Minibinder variants against an arachnid Spaetzle domain-containing protein

Target, a Spaetzle domain-containing protein from Arachnida: MRVENLYLMSLLVIGVYCRALDARPKGHKKQRINTDLHQSSPRKRTPLVSECCPSVTEIIRPQGGISKSGRIFELYRDHNSTQSFYQTSCTQGTEGKPCRYVRANSTCVQRYSYTYALVREFDSNAQWRLDYIRIRSGCTCDVTVGPSRKRKRRGRKGRRTFTSDNKGSIPIE

Starting design, a 63-residue minibinder: MKLKDRVESVIDSLAKKNAKEARKILKEHGGDDEKLAAALKKMIKEFPLSADDIEILFSVLED

Co-folded model of the target and the binder:
């Protein structure tokens, strides 16, 4: 069984389904900026950071992984064959933090999926077999709906500046 | 590219006890990527790591 075949099928399916899911073009805000002089070169404009939980997708070629049951696996490799996976991780500093642009109590959570790989028990001479390994598969926002808003403690109108929360700050008239 | 630098880039992501052990390994083997890799694999095998920490360590060992 050729591992290359499995990767090809995965790539084709992902591309098709992603297009079908989001038919709305995101480019409805076509900027006609004269990008010559402003700091507003298109790459520095922030429309690309509109995700609630920023993430990065990369191809990895790991030497080991973890099974559904928590066992440690070594991945097969040789001179001509290295197992590759797409992995989507929360960007540095994002996991566990409040989601961007979300006013409700929320947290960015690293998601995982399992994919088949040719593996064996780590640090063993066991035979190679197909089994699942854990792969990071997205960074999503979990919104907690509930009455634990901290605003009630500070209360009442948190619009006062420098009245009751100032510690060490010098009020300026 | 350099295993030492990749370990340092993730060391604060490890649980504190595991970060402490990784720093010890870096101090002892940071000048030799082969020895550093072998020590990290030994840590994966013998130290009680969470799944997250095991994956982090494998991520710096990938080539």
């Amino acid at each position: 069984m050729r591992v290359e075949n499995l990767y090809l099928m995965s790539l084709l399916v992902i591309g098709v389904y992603c297009r079908a899911l989001d038919a709305r073009p995101k480019g409805h805000k076509k900027q006609r900026i004269n990008t010559d002089l402003h700091q507003s070169s298109p790459r520095k404009r922030t429309p690309l950071v509109s995700e609630c939980c920023p993430s990065v997708t990369e191809i990895i070629r790991p030497q080991g992984g973890i099974s559904k049951s928590g066992r440690i696996f070594e991945l097969y490799r040789d001179h001509n064959s290295t197992q590759s996976f797409y992995q989507t991780s929360c960007t540095q500093g994002t996991e566990g933090k409040p989601c961007r642009y979300v006013r409700a109590n929320s947290t960015c959570v690293q998601r995982y999926s399992y994919t088949y790989a040719l593996v064996r028990e780590f640090d063993s001479n066991a035979q190679w077999r197909l089994d699942y390994i854990r792969i990071r598969s997205g960074c999503t926002c979990d919104v907690t709906v509930g009455p634990s808003r901290k605003r009630k403690r500070r209360g009442r109108k948190g619009r006062r500046t420098f009245t009751s929360d100032n510690k060490g700050s010098i009020p300026i008239e | 590219m350099k295993l030492k630098d990749r370990v340092e880039s993730v060391i604060d992501s490890l649980a504190k006890k595991n970060a402490k052990e990784a720093r010890k390994i870096l101090k002892e083997h940071g000048g030799d990527d082969e020895k550093l890799a072998a020590a990290l694999k030994k840590m994966i095998k013998e130290f009680p790591l969470s799944a997250d920490d095991i994956e982090i360590l494998f991520s710096v060992l990938e080539d």

All structures and effects on binding described here were computed, not measured.

The first variant was I44F+F58Q+E62V. The binder's Ile44 and Phe58 both rested against the target's Ile72 and Phe122, with Phe58 also covering Gly64, while its Glu62 met the target's Arg61 and Pro62. The swaps were predicted to weaken binding greatly, and no reliable complex emerged. Polar glutamine probably suited that nonpolar patch poorly, and Phe44 may have crowded it.

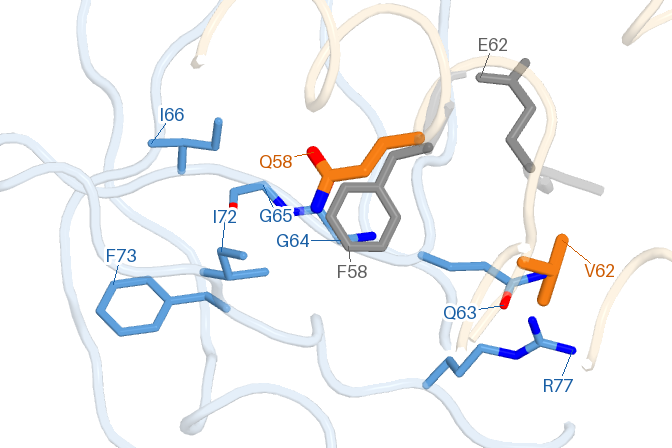
F58Q and E62V superposed on the earlier pose near the target's Gly64, Ile66 and Ile72, with old side chains gray, new ones orange and target residues blue. Each close-up shows one of several predicted models, with close polar atoms joined by dashes; the discussion ignores those that don't recur across predictions.

E62L+D63N removed two acids from the binder's C-terminus: Glu62, beside the target's Arg61 and Pro62, and Asp63, which had no lasting contact. This was predicted to improve binding and became the working design. In a shifted pose, both new residues grazed the target's Gln63, and Leu62 also brushed Glu74. The binder's Lys41 gained a salt bridge to the target's Asp123, while its Asp52 lost the target's Tyr112 and Arg134. Shedding negative charge near Glu74 may have helped.

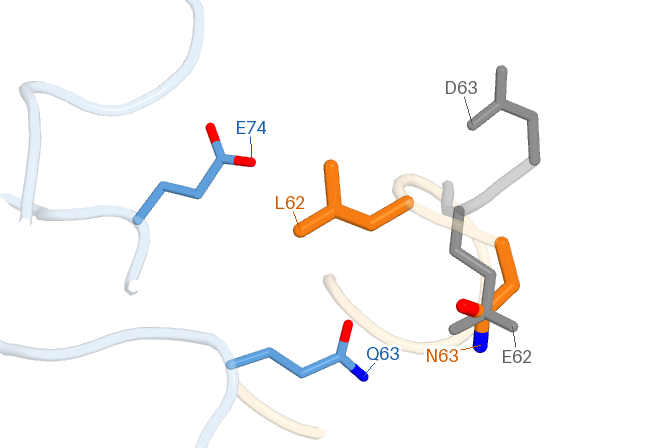
E62L and D63N by the target's Gln63 and Glu74, with the old binder aligned to the new pose.

A51D+I54L+F58I altered helix 4, where Ala51 and Ile54 touched the target's Ile66, and Phe58 spanned its Gln63, Gly64, Ile72, Glu74 and Phe122. Predicted binding strengthened greatly, and this became the working design. Asp51 formed a salt bridge with the target's Arg134, Leu54 reached both Ile66 and Ile72, and Ile58 kept Gln63, Gly64 and Phe122. The charge pair and a closer nonpolar fit may both have contributed.

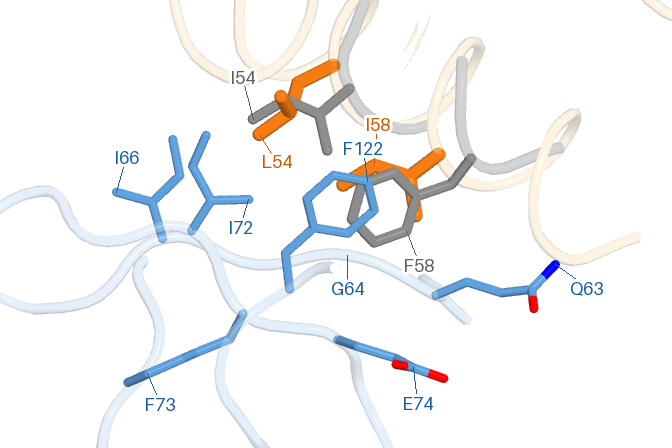
F58I and I54L among the target's Gly64, Ile66, Ile72 and Phe122.

In L54I+E55D+I58L, the outgoing Leu54 lay against the target's Ile66 and Ile72, and Ile58 against its Gln63, Gly64 and Phe122. The binder's Glu55 touched the target's Pro62 and hydrogen-bonded to the backbone of Gln63 and Gly64. Though conservative, the swaps were predicted to impair binding severely, leaving no dependable pose. Leucine and isoleucine branch at different carbons, so shape may have mattered here.

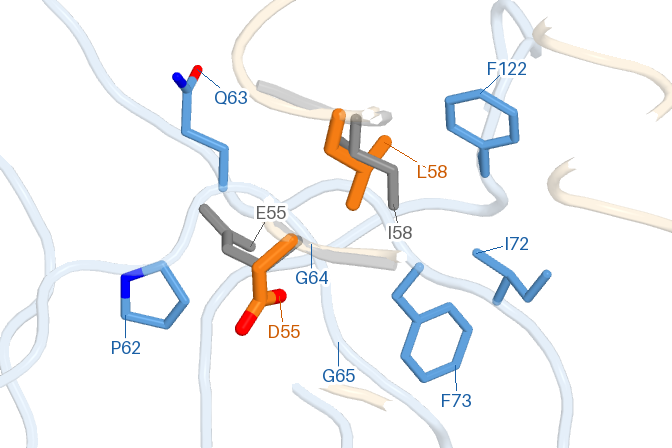
I58L and E55D superposed on the earlier pose near the target's Pro62, Gly64 and Phe122.

K45Y+L54V+E55K replaced Lys45, which leaned on the target's Phe122 and paired with Asp123, along with Leu54 at the target's isoleucines and Glu55 at its backbone. Binding was predicted to weaken sharply, and the binder could not be placed with confidence. Tyrosine cannot form that salt bridge, valine has less reach, and lysine cannot accept backbone hydrogen bonds; any of these could have been responsible.

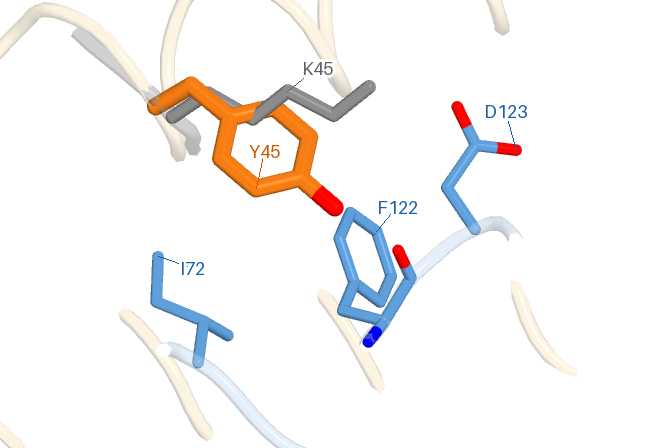
K45Y superposed on the earlier pose beside the target's Phe122 and Asp123.

K20R+S59Q involved Lys20, which had no steady contact, and Ser59, which skimmed the target's Gln63. Predicted binding was essentially unchanged, so the working design stayed. Arg20 also remained off the interface. Gln59 settled against the target's Gln63 while the binder's Leu62 lost that contact, perhaps an even trade.

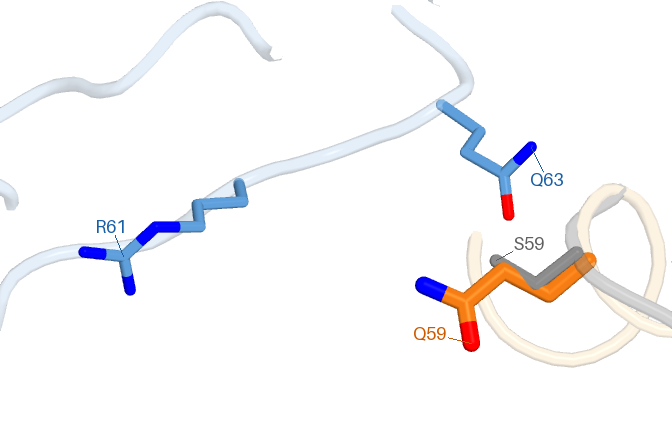
S59Q near the target's Arg61 and Gln63.

D51E+E55K+S59A changed the binder's partner for the target's Arg134, its backbone-binding Glu55, and Ser59 at the edge of the target's Gln63. The variant was predicted to impair binding. Glu51 kept the salt bridge and touched the target's Ile66, which the binder's Leu54 lost, and Ala59 still grazed Gln63. Lys55 merely rested on the target's Gly64, so the missing hydrogen bonds were a plausible cost.

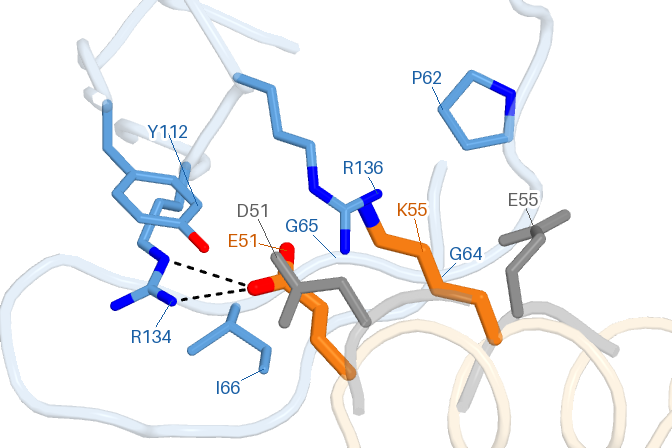
E55K and D51E near the target's Gly64, Ile66 and Arg134.

K45R+L54E+L62I took away Lys45 at the target's Phe122 and Asp123, Leu54 at its Ile66 and Ile72, and Leu62 at its Gln63 and Glu74. A large weakening of binding was predicted, with a different pose. Arg45 moved to the target's Gly70, Glu54 paired with Arg134 and Arg136, and Ile62 added Phe122 to the old contacts. The new salt bridges apparently could not make up for the lost nonpolar packing and Asp123 pairing.

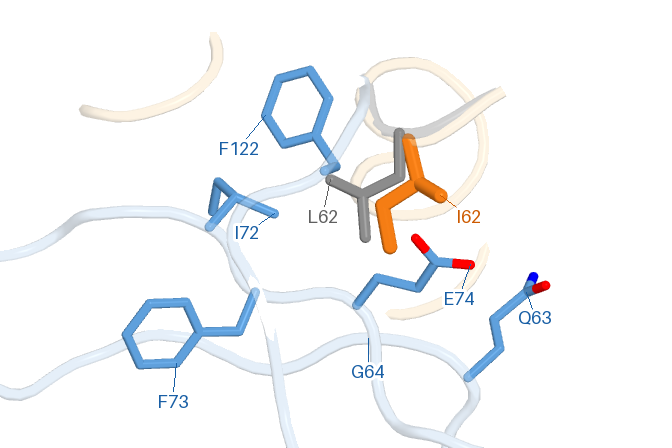
L62I by the target's Gln63, Glu74 and Phe122, with the old binder aligned to the new pose.

D33E+E55D+S59Q combined a swap away from the interface with swaps at Glu55, bonded to the target's backbone, and Ser59, lightly touching its Gln63. Together they were predicted to strengthen binding and were carried into the working design. Asp55 kept the glutamate's contacts, Gln59 lay against the target's Gln63, and the binder's Leu61 reached the target's Phe122. Since S59Q had seemed neutral earlier, the shorter acid may have drawn the helix closer, although no variant isolated it.

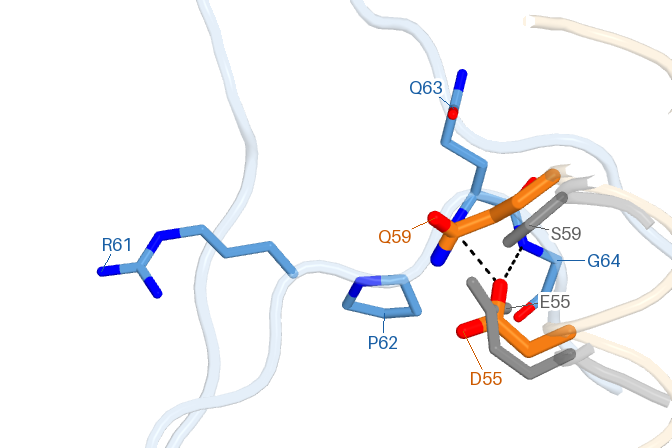
E55D and S59Q by the target's Pro62, Gln63 and Gly64.

K45N+D51Q+L62Y touched three sites: Lys45 paired with the target's Asp123, Asp51 with its Arg134, and Leu62 met its Gln63 and Glu74. These swaps were predicted to impair binding heavily, and no credible pose was found. Neutral amides at 45 and 51 would forfeit both salt bridges, a likely explanation.

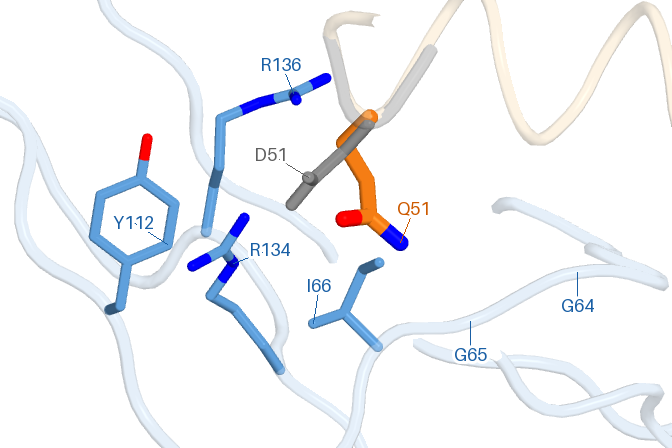
D51Q superposed on the earlier pose near the target's Ile66 and Arg134.

K41Y+I44L+K45E reworked helix 3, whose Lys41 and Lys45 flanked the target's Phe122 and paired with Asp123, while Ile44 touched Ile72 and Phe122. Predicted binding weakened drastically, without a trustworthy complex. Losing both positive charges and putting an acid near Asp123 probably turned attraction into repulsion.

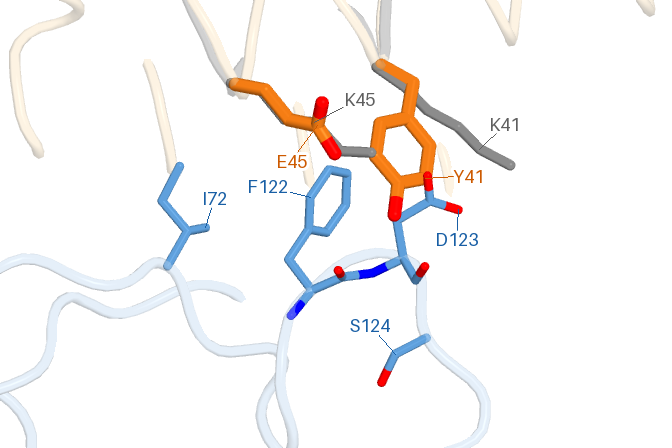
K41Y and K45E superposed on the earlier pose by the target's Phe122 and Asp123.

L54I+I58F+L62Q restored the starting residues in place of Leu54, at the target's Ile66 and Ile72, and Ile58, at its Gly64 and Phe122. It also replaced Leu62, at the target's Gln63 and Glu74. Binding was predicted to weaken greatly. Ile54 kept its partners, Phe58 added the target's Ile72 and a backbone hydrogen bond with Gln63, and Gln62 moved to Arg61. But the pose shifted, separating the binder's Lys41 from the target's Asp123 and its Lys45 from Phe122. The bulky ring may have levered helix 3 away.

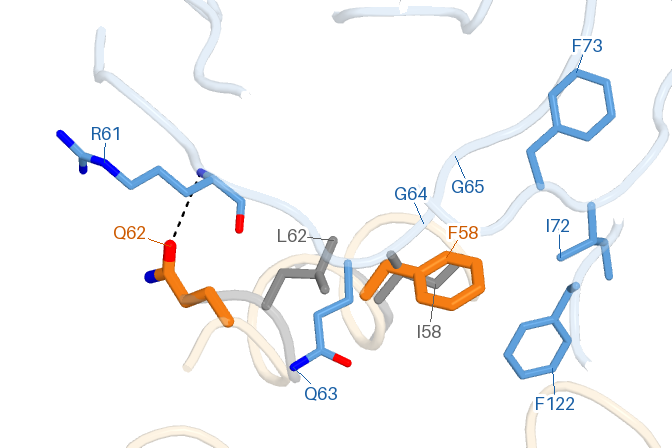
I58F and L62Q near the target's Arg61, Gln63 and Phe122, with the old binder aligned to the new pose.

I44T+D52L+L62T replaced Ile44 at the target's Ile72 and Phe122, Leu62 at its Gln63 and Glu74, and Asp52, by now paired with its Arg136. The set was predicted to impair binding severely and gave no reliable placement. Smaller, more polar threonines would cover less surface, and leucine could not complement the arginine.

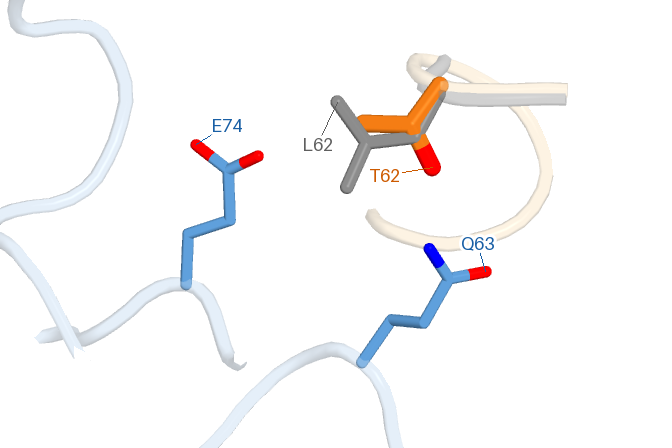
L62T superposed on the earlier pose beside the target's Gln63 and Glu74.

I44P+L54Y+D55Y changed the binder's Ile44 and Leu54, which shared the target's Ile72, and Asp55, bonded to the target's backbone. The prediction was a steep weakening of binding, with the pose unresolved. Proline probably disrupted helix 3, and the tyrosines may have been too large for their sites.

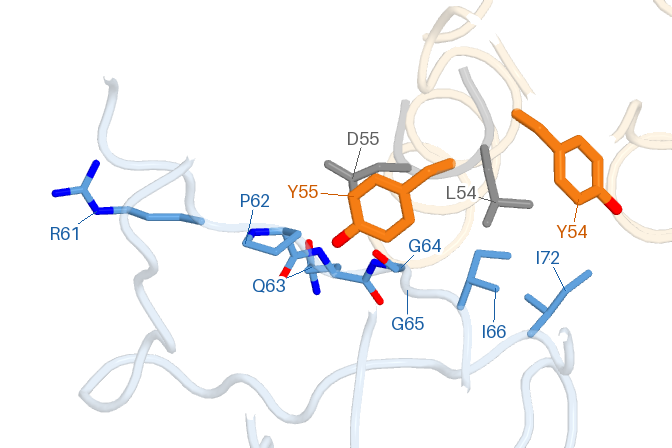
D55Y and L54Y superposed on the earlier pose near the target's Gly64, Ile66 and Ile72.

D52A+L62I exchanged the acid facing the target's Arg136 and the leucine against its Gln63 and Glu74. This pair was predicted to weaken binding greatly, and no convincing complex formed. The lost salt bridge was a likely cause, but isoleucine's branching near the backbone may also have been unfavorable at 62.

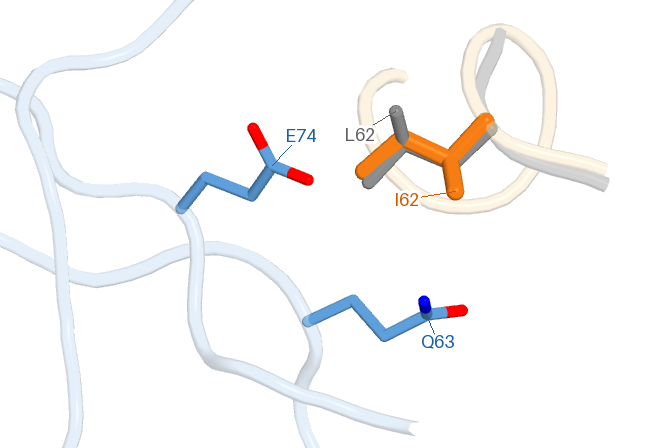
L62I superposed on the earlier pose next to the target's Gln63 and Glu74.

L54I+D55E+N63D returned three positions to their starting residues. Leu54 had touched the target's Ile66 and Ile72, Asp55 its backbone at Gln63 and Gly64, and Asn63 had hydrogen-bonded to its Gln63. The reversions were predicted to impair binding. In a shifted pose, Ile54 kept its partners, Glu55 turned to the target's Ile66, Arg134 and Arg136, and Asp63 met the target's Leu8. The binder's Ile44 also lost the target's Ile72. Extra salt bridges seemingly did not repay the lost hydrogen bonds and packing.

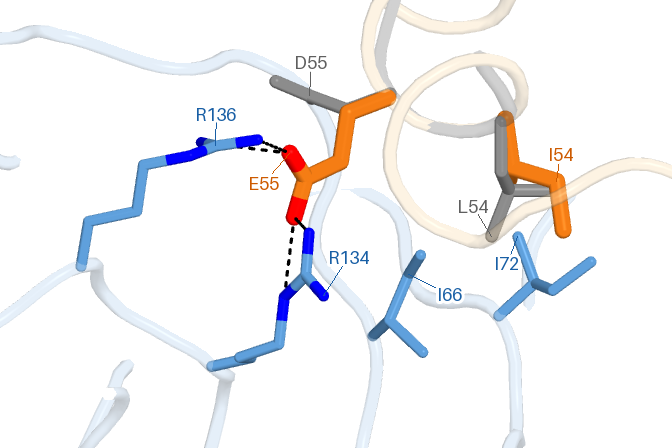
D55E and L54I by the target's Ile66, Ile72, Arg134 and Arg136, with the old binder aligned to the new pose.

L54E+D55M+I58A altered the middle of helix 4, where Leu54 and Ile58 covered the target's Ile66, Ile72, Gly64 and Phe122, and Asp55 held its backbone. Predicted binding was badly impaired, and the pose was uncertain. Charge at 54, a gap at 58 and the loss of the acid at 55 probably undermined the center of the interface.

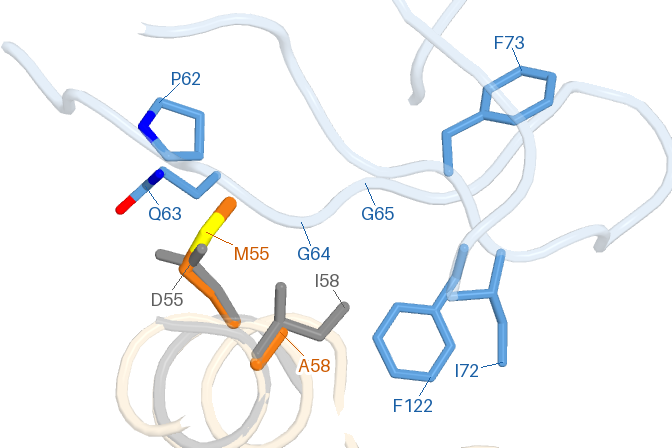
D55M and I58A superposed on the earlier pose near the target's Gln63, Gly64 and Phe122.

D51N+L54F+L61M replaced the binder residues meeting the target's Arg134, its paired isoleucines and its Phe122, respectively. It was predicted to weaken binding substantially, with no dependable docking. Asparagine keeps aspartate's shape but not its charge, and phenylalanine may have overfilled the space at 54.

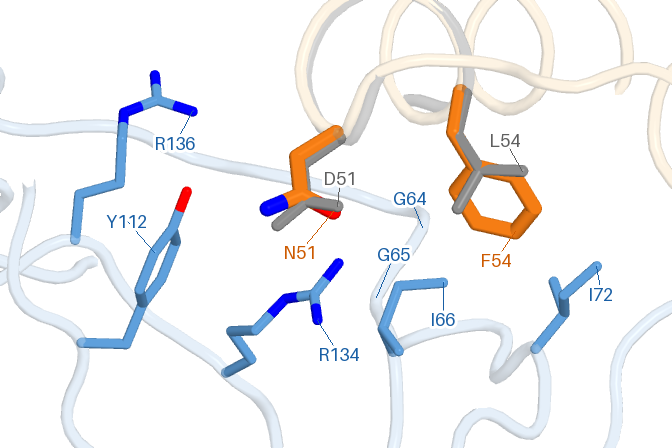
D51N and L54F superposed on the earlier pose by the target's Ile66, Ile72 and Arg134.

K2S+D51E+L62R changed Lys2, which made no steady contact, Asp51 at the target's Arg134, and Leu62 at its Gln63 and Glu74. The swaps were predicted to impair binding greatly. Glu51 kept its salt bridge and touched the target's Ile66. Arg62 paired with the target's Glu74 and hydrogen-bonded to Gln63 and the Leu75 backbone, but sat near the like-charged Arg77. The binder's Ile58 lost the target's Gly64, and its Asn63 lost the hydrogen bond to Gln63. Those losses and the repulsion may have outweighed the gains, though the contacts did not clearly explain so large a drop.

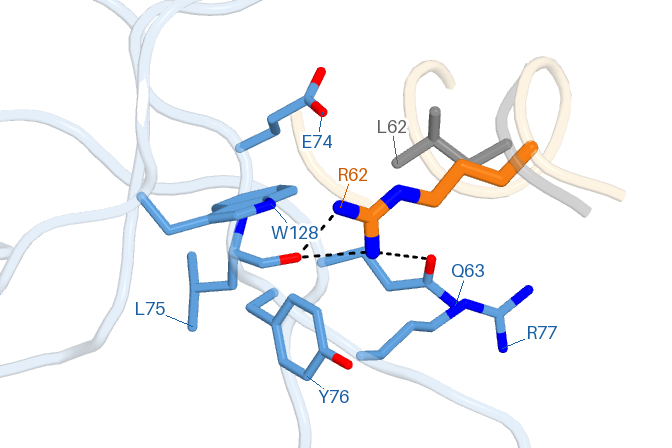
L62R among the target's Gln63, Glu74, Leu75 and Arg77.

The best design overall carried D33E+A51D+I54L+E55D+F58I+S59Q+E62L+D63N. It was predicted to bind far more strongly than the start, with a confidently modelled interface.

Final design: MKLKDRVESVIDSLAKKNAKEARKILKEHGGDEEKLAAALKKMIKEFPLSDDDLDILIQVLLN

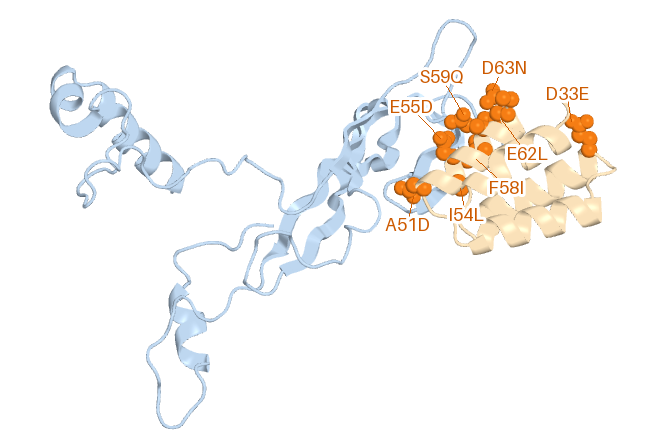
The whole final complex, with the target pale blue, the binder pale orange and side chains that differ from the start as orange spheres.

Because swaps always came in groups, individual preferences remained inferences. The predictions favored medium-sized aliphatic side chains, the binder's Ile44, Leu54, Ile58 and Leu61, over the target's Ile66, Ile72 and Phe122. Around them they favored matched charges: the binder's Lys41 and Lys45 for the target's Asp123, and its Asp51 and Asp52 for the target's Arg134 and Arg136. The binder's Asp55 supplied a short acid for the backbone of the target's Gln63 and Gly64. Its Leu62 and Asn63 gave an uncharged finish by the target's Gln63 and Glu74, while Gln59 seemed optional.

The predictions argued against neutralizing or reversing those charges, introducing proline into helix 3, placing bulky or polar groups at 54 and 58, or putting a charge at 62. Even exchanges between leucine and isoleucine called for caution, and new salt bridges were poor compensation when the established packing or hydrogen bonds were lost.